Researcher: A glycine just short of the C-terminus offers its bare backbone at this site on UPF0235 protein G4V39_08120, our target. The binder is an antibody Fv.

The target sequence is: MDPIVSHPQGVILKIHVQPRAKKTEIVGRHGQAVKIRLAAPPVDGRANEALVAYLAKILSRPRTDFSIISGAKGREKKILIRGATIEEVTKAFGV

The starting design is: VH: EVQLVESGGGLIQPGGSLRLSCAASGLTVSEFAMHWVRQAPGKGLEWVSVLYHDGTTGYADSVKGRFTISRNNSKNTLYLQMNSLRAEDTAIYYCARVIARALSSWGQGTLVTVSS VL: DIQMTQSPSSVSASVGDRVTITCRASQGGGQLVAWYQQKPGKAPQLLIYATDKLHSGVPPRFSGSGSGTDFTLTITSLQPEDFASYYCQQFYVKSGVTFGGGTKVEIK

Here is the predicted structure of the unmutated complex.
């Protein structure tokens, strides 16, 4: 199954977070999710803000396009990217 | 550790065909966008082709209709089928993986020489 | 399609010098660039992605900046191992990948 799926408002991105890294980066896949190392613990709002900032930078989109729709306190997250297409997100992330 | 190893280069006459291979380890080629990039002797880098995880492809105008990118998932190998080769296709051909809009991992390259 | 004009085509510099390489995109609007180093006889290696983010393992003397159409790679203290060619690259969803023409950095 794909980590990037259609949504009526855009695209849902499935993420598996590897916390406490030296820097935030996409590293590959973890099952049906994109594996991302985060430079912050997964249990506070700083991690979620860092994650959204990183994704927004890569997609050249405002952070307000991004909503964490599940897993805000966990390692397994789903993020809605409003107005995005599967083609755009897939080509930008390479996963 | 990610490794990409290209093979299949060699000397071929104009109009000929050649298939390049890129064997991957440390990554699964079907999970990533995979690219071919070439470099003519003494020249810069030129993008050639992409294969996305969903099977969608793209080609530079200079190779469109002559080159075909593909993969074999059971062998974890990317291919470039090159038909109707021209002298201007002479180059080192690299395979590479994209992460975050950048070619994050590259193979060592394989030389293709097209001359009579 | 977007063209990347890279300058200079070559530069001669001494160890310890600051080297600046520029790339200009033919169109603006949310573009991000990557920078690559290629040593003689070797494949390119990623230095900078997303305009200003350092790839893992890259020394901090390398940095990237820019916006709109103008992008810069800076080496703040040139080392002997930095003798190489450097390429900028832009990824555009509709036009694929475009490279600049390259900059050869020669150590005096």
């Amino acid at each position: 199954m794909d980590p990037i799926v259609s949504h009526p408002q855009g695209v849902i991105l499935k993420i598996h977070v590897q916390p406490r890294a030296k820097k935030t980066e996409i590293v590959g896949r973890h099952g049906q999710a994109v594996k991302i190392r985060l430079a912050a613990p997964p249990v506070d709002g700083r991690a979620n803000e860092a994650l959204v900032a990183y994704l927004a930078k890569i997609l050249s989109r405002p952070r307000t396009d991004f909503s964490i729709i599940s897993g805000a306190k966990g390692r397994e997250k789903k993020i809605l990217i409003r107005g995005a297409t599967i083609e755009e997100v897939t080509k930008a992330f390479g996963v | 550790e990610v490794q990409l190893v290209e093979s299949g280069g060699g000397l071929i006459q104009p109009g000929g065909s050649l298939r390049l291979s890129c064997a991957a380890s440390g990554l699964t080629v079907s999970e990533f966008a995979m690219h071919w990039v070439r470099q003519a002797p003494g020249k810069g880098l030129e993008w050639v082709s992409v294969l996305y995880h969903d099977g969608t492809t793209g080609y530079a105008d200079s190779v469109k209709g002559r080159f075909t990118i593909s993969r074999n998932n059971s062998k974890n190998t990317l291919y470039l089928q090159m038909n109707s080769l021209r002298a201007e296709d002479t180059a080192i051909y690299y395979c590479a993986r994209v992460i975050a809009r950048a070619l994050s991992s590259w193979g060592q390259g394989t030389l293709v020489t097209v001359s009579s | 399609d977007i063209q990347m004009t890279q300058s200079p085509s070559s530069v001669s510099a001494s160890v310890g010098d600051r080297v600046t390489i520029t790339c200009r995109a033919s169109q603006g609007g949310g573009q991000l660039v990557a920078w690559y180093q290629q040593k003689p006889g070797k494949a390119p290696q990623l230095l900078i992605y997303a305009t200003d983010k350092l790839h893992s393992g890259v020394p901090p003397r390398f940095s990237g900046s820019g916006s709109g159409t103008d992008f810069t790679l800076t080496i703040t203290s040139l080392q002997p191992e930095d003798f190489a060619s450097y390429y900028c690259q832009q990824f555009y969803v509709k036009s694929g990948v475009t490279f600049g023409g390259g900059t050869k950095v020669e150590i005096k």

H: and L: mark heavy- and light-chain residues, and target residues carry no prefix. Numbering is sequential along each chain.

Modeller: Every structure and outcome here is computed, and none is measured in an assay. That glycine, G94, forms a backbone hydrogen bond with H:A33. The heavy chain covers the target's C-terminal end, while the light chain meets the helix bearing Y54, K57 and I58.

Researcher: The first step is H:D54R in CDR-H2, where the aspartate has no steady contact with the target. Is this an affinity-maturing substitution?

Modeller: Yes, predicted affinity rises by a wide margin, and H:D54R enters the working design. The arginine forms a salt bridge with D2, rests against D2 and I86, and hydrogen-bonds to the I4 backbone. Elsewhere, L:Y49 settles against Y54. A long, positive side chain probably suits the acidic D2 far better than a short, negative one.

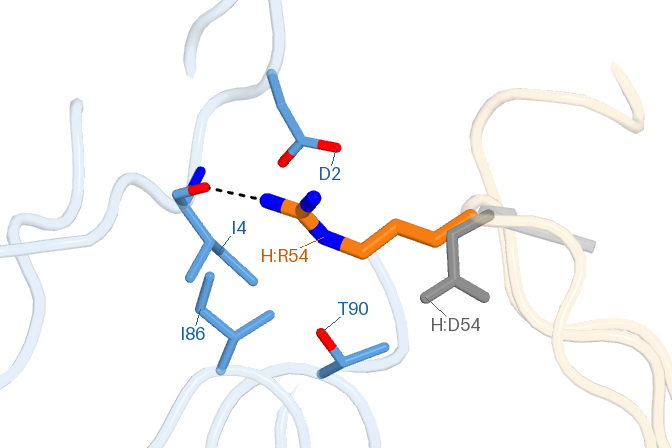
H:D54R is shown near D2, I4, I86 and T90, with the old side chain gray, the new one orange and target residues blue. The close-ups each come from a single predicted structure, whose polar contacts are dashed; the text counts only contacts that most of the models share.

Researcher: In CDR-L1, L:L32 lies against K57 and I58. How does L:L32I alter recognition?

Modeller: Predicted recognition is unchanged, so leucine stays. Isoleucine keeps I58 but loses K57, while H:R101 gains packing against I58. The two similar side chains seem interchangeable here.

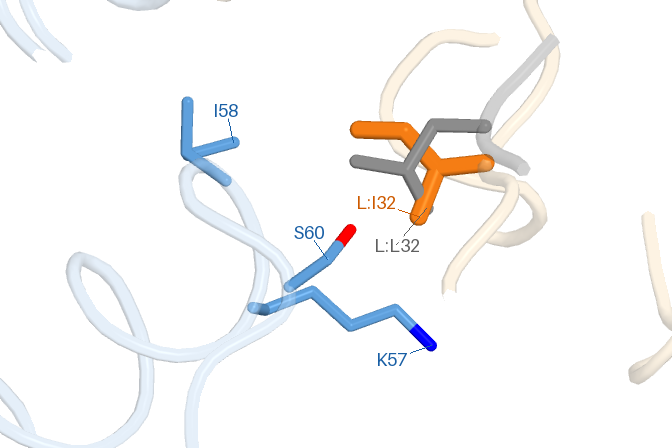
L:L32I is shown with K57, I58 and S60.

Researcher: H:R101 in CDR-H3 hydrogen-bonds to the I58 backbone, and meets A92 through both packing and a backbone hydrogen bond. Does H:R101F weaken or strengthen the grip?

Modeller: It greatly weakens the predicted grip, and arginine stays. The variant has no reliable pose, so its contacts cannot be described. One plausible cause is that a phenyl ring cannot donate the hydrogen bond to I58.

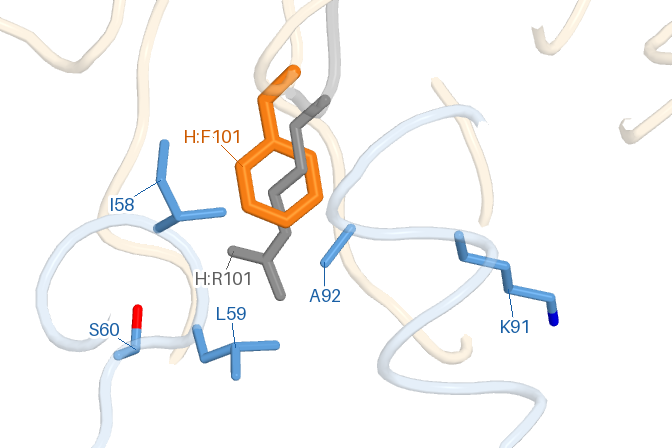
H:R101F is shown with I58, L59, S60, K91 and A92.

Researcher: L:D52 in CDR-L2 forms a salt bridge with K57. Would swapping the working design for the L:D52Q variant improve our hit?

Modeller: No, the prediction is a large setback, so aspartate remains. Glutamine touches K57 without pairing charges with it. L:Y49 also loses its hydrogen bond and packing with Y54, although L:V93 gains contact with K91. The negative charge is probably what matters here.

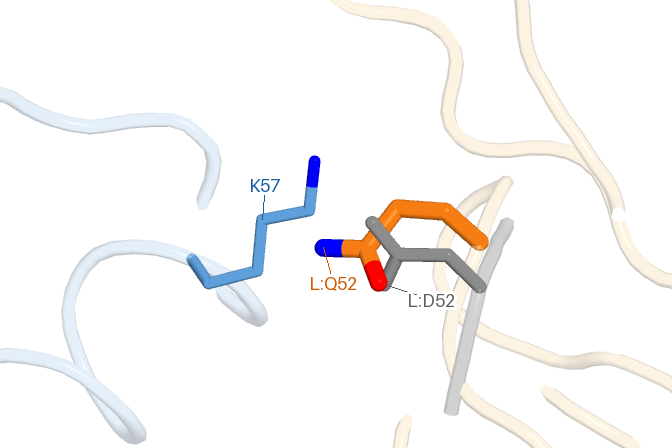
L:D52Q is shown with K57.

Researcher: H:F32 in CDR-H1 sits against G28, R29 and V95. Would H:F32W make the binder better?

Modeller: Probably not; it looks worse in the prediction, and phenylalanine stays. Tryptophan touches the same residues, but the backbone hydrogen bond between H:A100 and F93 disappears. The larger ring may nudge CDR-H3 out of position.

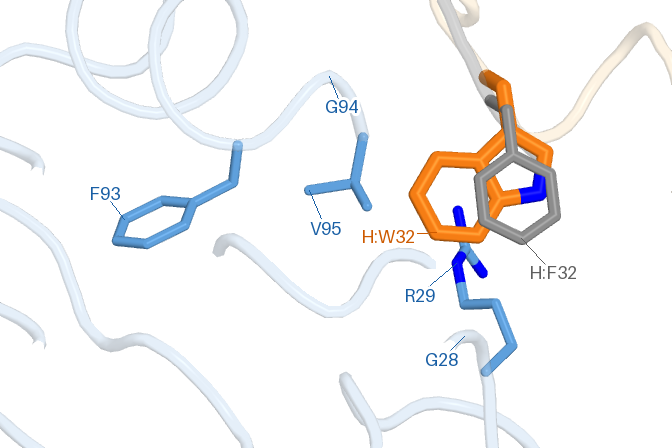
H:F32W is shown with G28, R29, F93, G94 and V95.

Researcher: L:K53 in CDR-L2 rests on Y54 and K57. Does L:K53L count as affinity maturation?

Modeller: Yes, computed affinity improves, and L:K53L joins the working design. Leucine keeps both contacts, while L:L32 and L:A50 lose theirs with K57. The likely benefit is removing a positive charge beside K57 while keeping a nonpolar surface against Y54.

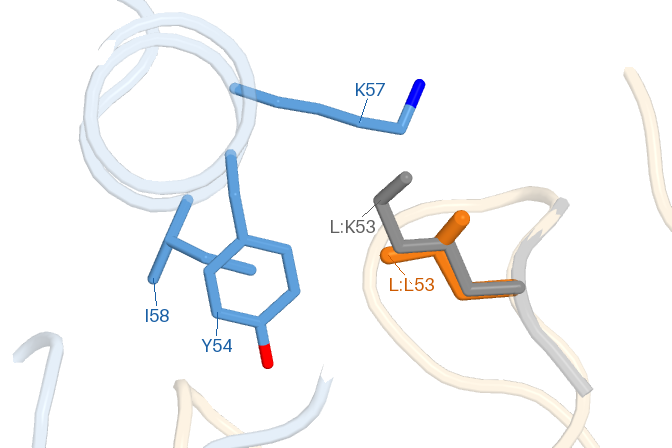
L:K53L is shown with Y54, K57 and I58.

Researcher: In the same loop, L:H55 only grazes K23. What does L:H55D do to recognition?

Modeller: Modelled recognition stays level, so histidine is retained. The aspartate lies near E25, another negative charge, with no evident penalty. This position may be exposed enough for water to soften the repulsion.

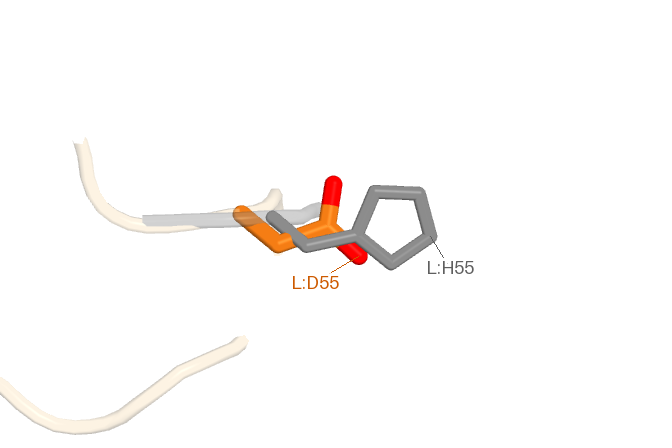
L:H55D is shown with no target residue close enough to be drawn.

Researcher: L:L53 now covers Y54 and K57. Does L:L53F loosen or tighten the grip?

Modeller: Neither; the expected grip is essentially the same, and leucine stays. Phenylalanine keeps those partners and also reaches I58, and L:A50 regains K57. An uncharged, hydrophobic side chain appears sufficient, with extra surface adding no clear benefit.

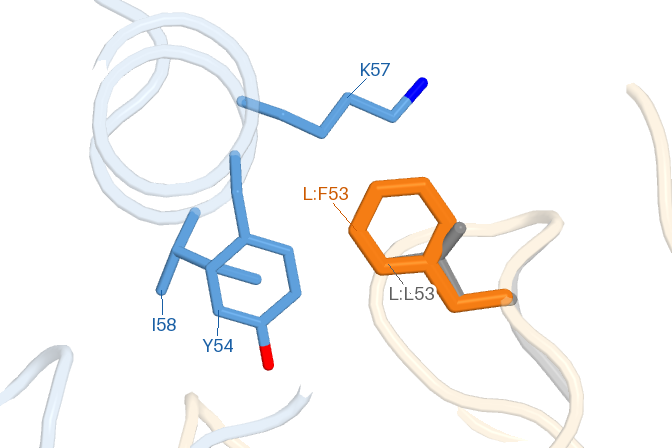
L:L53F is shown with Y54, K57 and I58.

Researcher: L:D52Y replaces the aspartate paired with K57 by an aromatic residue. Would adopting it improve our hit?

Modeller: No, it is a major predicted setback and is dropped. Tyrosine finds no stable contact with the target. Both neutral replacements give up the salt bridge and fare badly, which strengthens the case for an acid opposite K57.

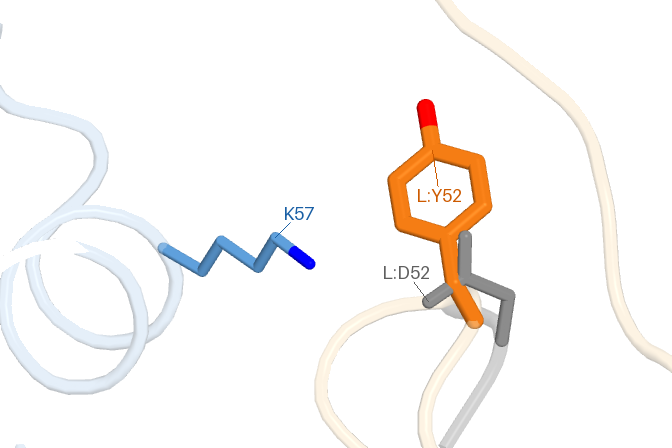
L:D52Y is shown with K57.

Researcher: L:S56, at the end of CDR-L2, hydrogen-bonds to E25. Would L:S56D give a better binder?

Modeller: Probably not; predicted binding looks unchanged, and serine stays. Aspartate puts a like charge beside E25 in place of that bond, and the L:L54 backbone loses its hydrogen bond to K23. Since neither loss registers, this edge of the interface probably contributes little.

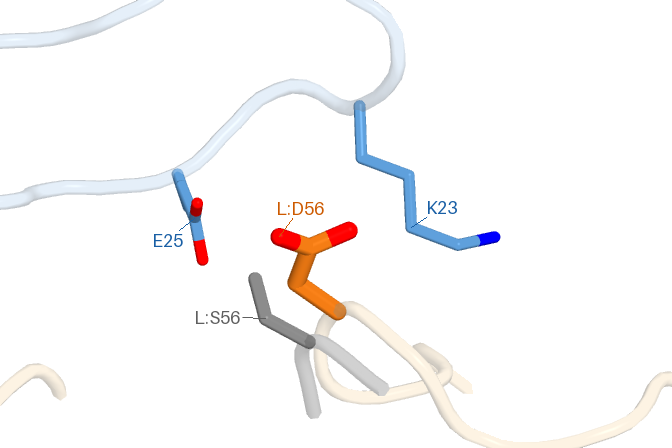
L:S56D is shown with K23 and E25.

Researcher: L:K94 in CDR-L3 just brushes K91. Would L:K94D mature affinity?

Modeller: No, computed affinity stays flat, so lysine remains. Aspartate makes only glancing contact with E87 and K91, and the L:V93 backbone loses a hydrogen bond to K91. The side chain seems too loosely engaged for its charge to matter.

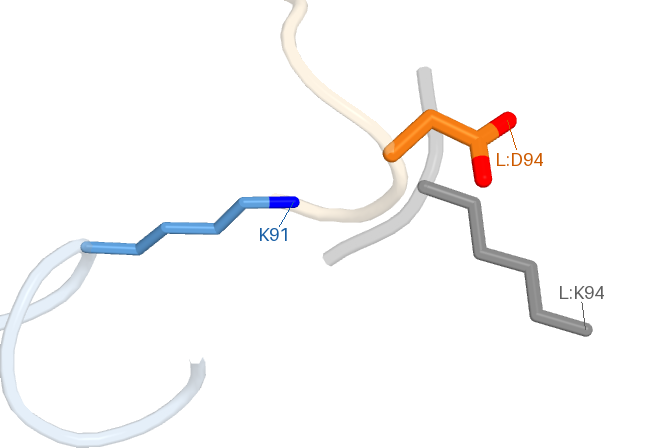
L:K94D is shown with K91.

Researcher: H:A100 in CDR-H3 nestles against I58 and shares a backbone hydrogen bond with F93. How does H:A100I affect recognition?

Modeller: Predicted recognition worsens sharply, and alanine is kept. Isoleucine contacts I26 instead of those partners. H:H53 loses T90 and H:V98 loses G94, while L:Y49 gains packing with E25 and L:H55 gains hydrogen bonds to K23 and E25. Such scattered changes suggest that the branched side chain does not fit and shifts the whole binder.

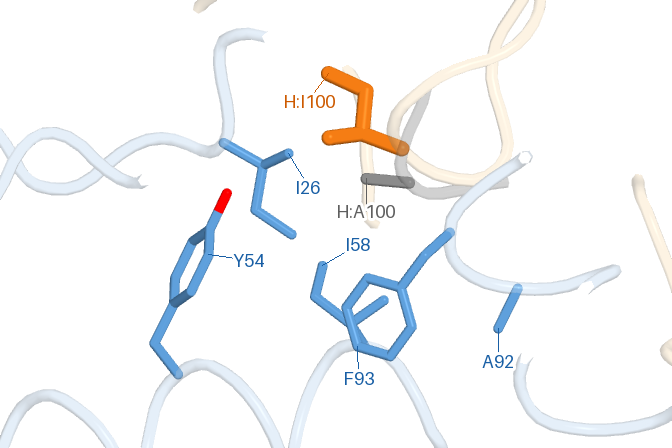
H:A100I is shown with I26, Y54, I58, A92 and F93.

Researcher: H:V98, near the start of CDR-H3, leans on G94. Does H:V98G weaken or strengthen the hold on the target?

Modeller: It strengthens the predicted hold, so H:V98G enters the working design. Glycine only skims F93 and G94. H:R54 gains contact with T90, and the L:L54 backbone loses its bond to K23. These contacts do not clearly explain the gain, though less bulk or a freer backbone might help the loop settle.

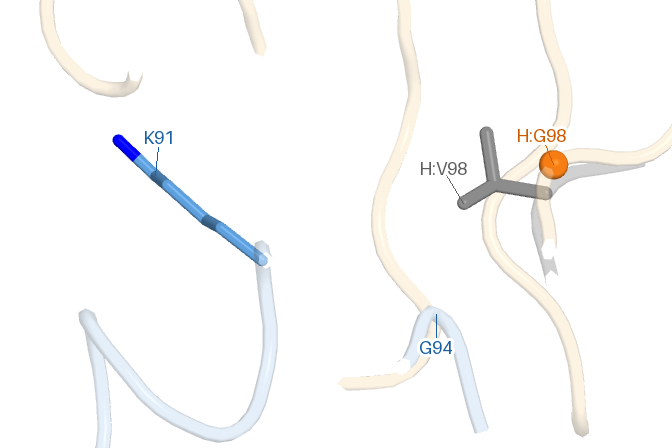
H:V98G is shown with K91 and G94.

Researcher: L:L32 now touches only I58. Would moving to the L:L32S variant improve our hit?

Modeller: No, it is predicted to be a lateral change, and leucine stays. Serine has no lasting target contact. Together with the isoleucine result, this suggests that packing from this position is dispensable.

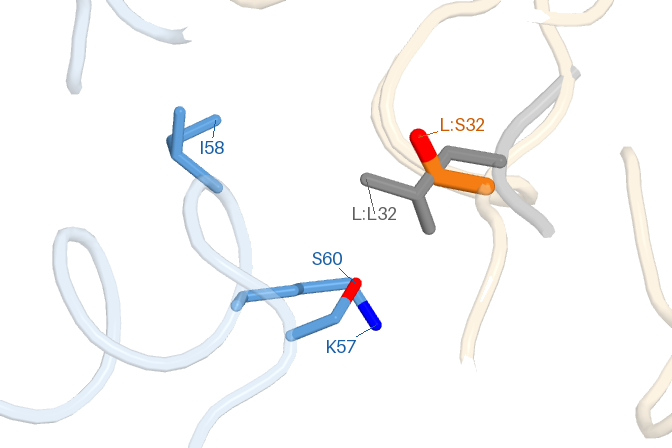
L:L32S is shown with K57, I58 and S60.

Researcher: L:V93 in CDR-L3 lies against K91 and hydrogen-bonds to it through its own backbone. Would L:V93P make the binder better?

Modeller: Probably not; modelled binding looks the same, so valine remains. Proline preserves the packing without the hydrogen bond. L:K94D also loses that bond at no apparent cost, so it is probably a minor one.

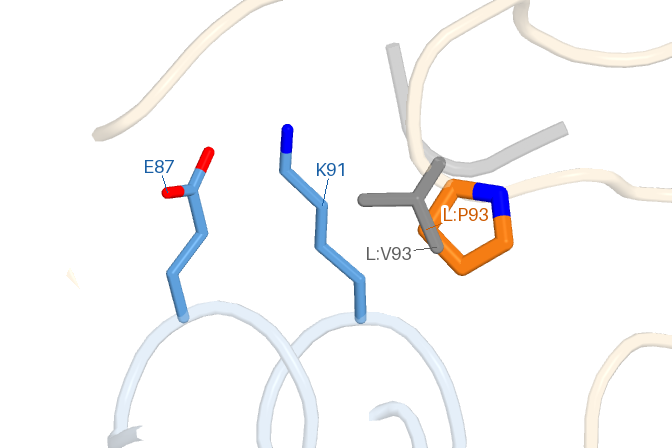
L:V93P is shown with E87 and K91.

Researcher: H:R54 has its salt bridge with D2, its bond to the I4 backbone, and packing against D2, I86 and T90. Is H:R54K an affinity-maturing step?

Modeller: No, expected affinity stays flat, and arginine is retained. Lysine keeps the salt bridge and the contacts with I86 and T90 but lacks the I4 bond, while L:V93 picks up E87. A positive charge on a long side chain appears to be the useful shared feature.

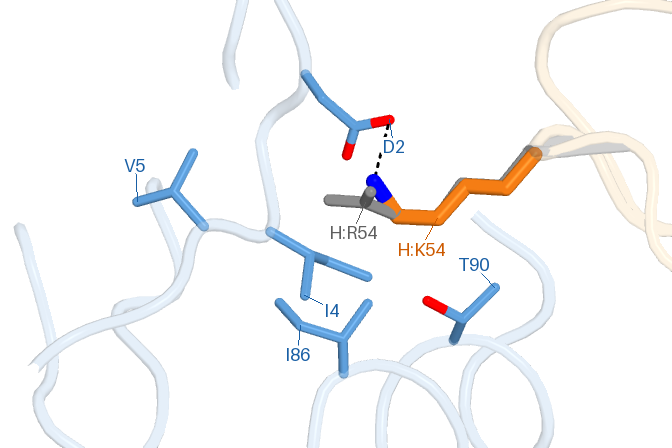
H:R54K is shown with D2, I4, V5, I86 and T90.

Researcher: H:F32 currently rests against G28 and V95. How does H:F32Y change recognition?

Modeller: Recognition is unchanged in the prediction, and phenylalanine stays. Tyrosine keeps both contacts and adds a hydrogen bond to the R29 backbone, which may only repay the cost of taking its hydroxyl out of water. Either single ring seems to fit better than tryptophan.

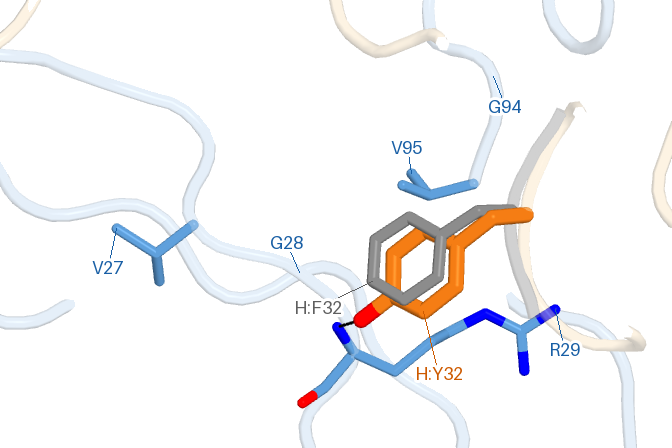
H:F32Y is shown with V27, G28, R29, G94 and V95.

Researcher: Which design comes out best overall?

Modeller: The one carrying H:D54R, L:K53L and H:V98G. It is predicted to bind far better than the starting design, and its interface is modelled with confidence.

Its sequence is: VH: EVQLVESGGGLIQPGGSLRLSCAASGLTVSEFAMHWVRQAPGKGLEWVSVLYHRGTTGYADSVKGRFTISRNNSKNTLYLQMNSLRAEDTAIYYCARGIARALSSWGQGTLVTVSS VL: DIQMTQSPSSVSASVGDRVTITCRASQGGGQLVAWYQQKPGKAPQLLIYATDLLHSGVPPRFSGSGSGTDFTLTITSLQPEDFASYYCQQFYVKSGVTFGGGTKVEIK

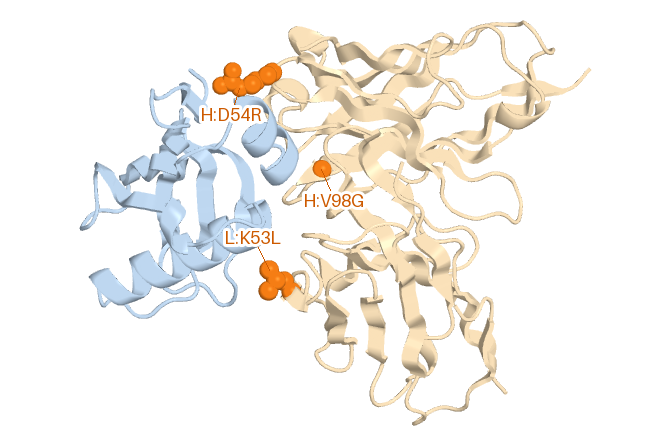
The whole final complex is shown with the target pale blue, the binder pale orange and the side chains that differ from the start as orange spheres.

Researcher: What does this target want from a binder?

Modeller: The predictions favor complementary charges at two places: arginine or lysine at H:54 facing D2, and aspartate at L:52 facing K57. Next door, L:53 does better with leucine or phenylalanine against Y54 and K57 than with lysine.

In CDR-H3, they favor glycine at H:98, a small alanine at H:100 and arginine at H:101, with the latter two bonding to the target backbone around I58, A92 and F93. Phenylalanine or tyrosine at H:32 suits G28 and V95. The neighbouring bond from H:A33 to G94 is present in both the starting and final designs, though no substitution tests it.

The changes to avoid are a neutral residue at L:52, branched bulk at H:100, phenylalanine at H:101 and tryptophan at H:32. Positions L:32, L:55, L:56, L:93 and L:94 tolerate the substitutions tried without benefiting. Predicted binding appears to depend more on well-placed charges and a close backbone fit than on simply adding contacts.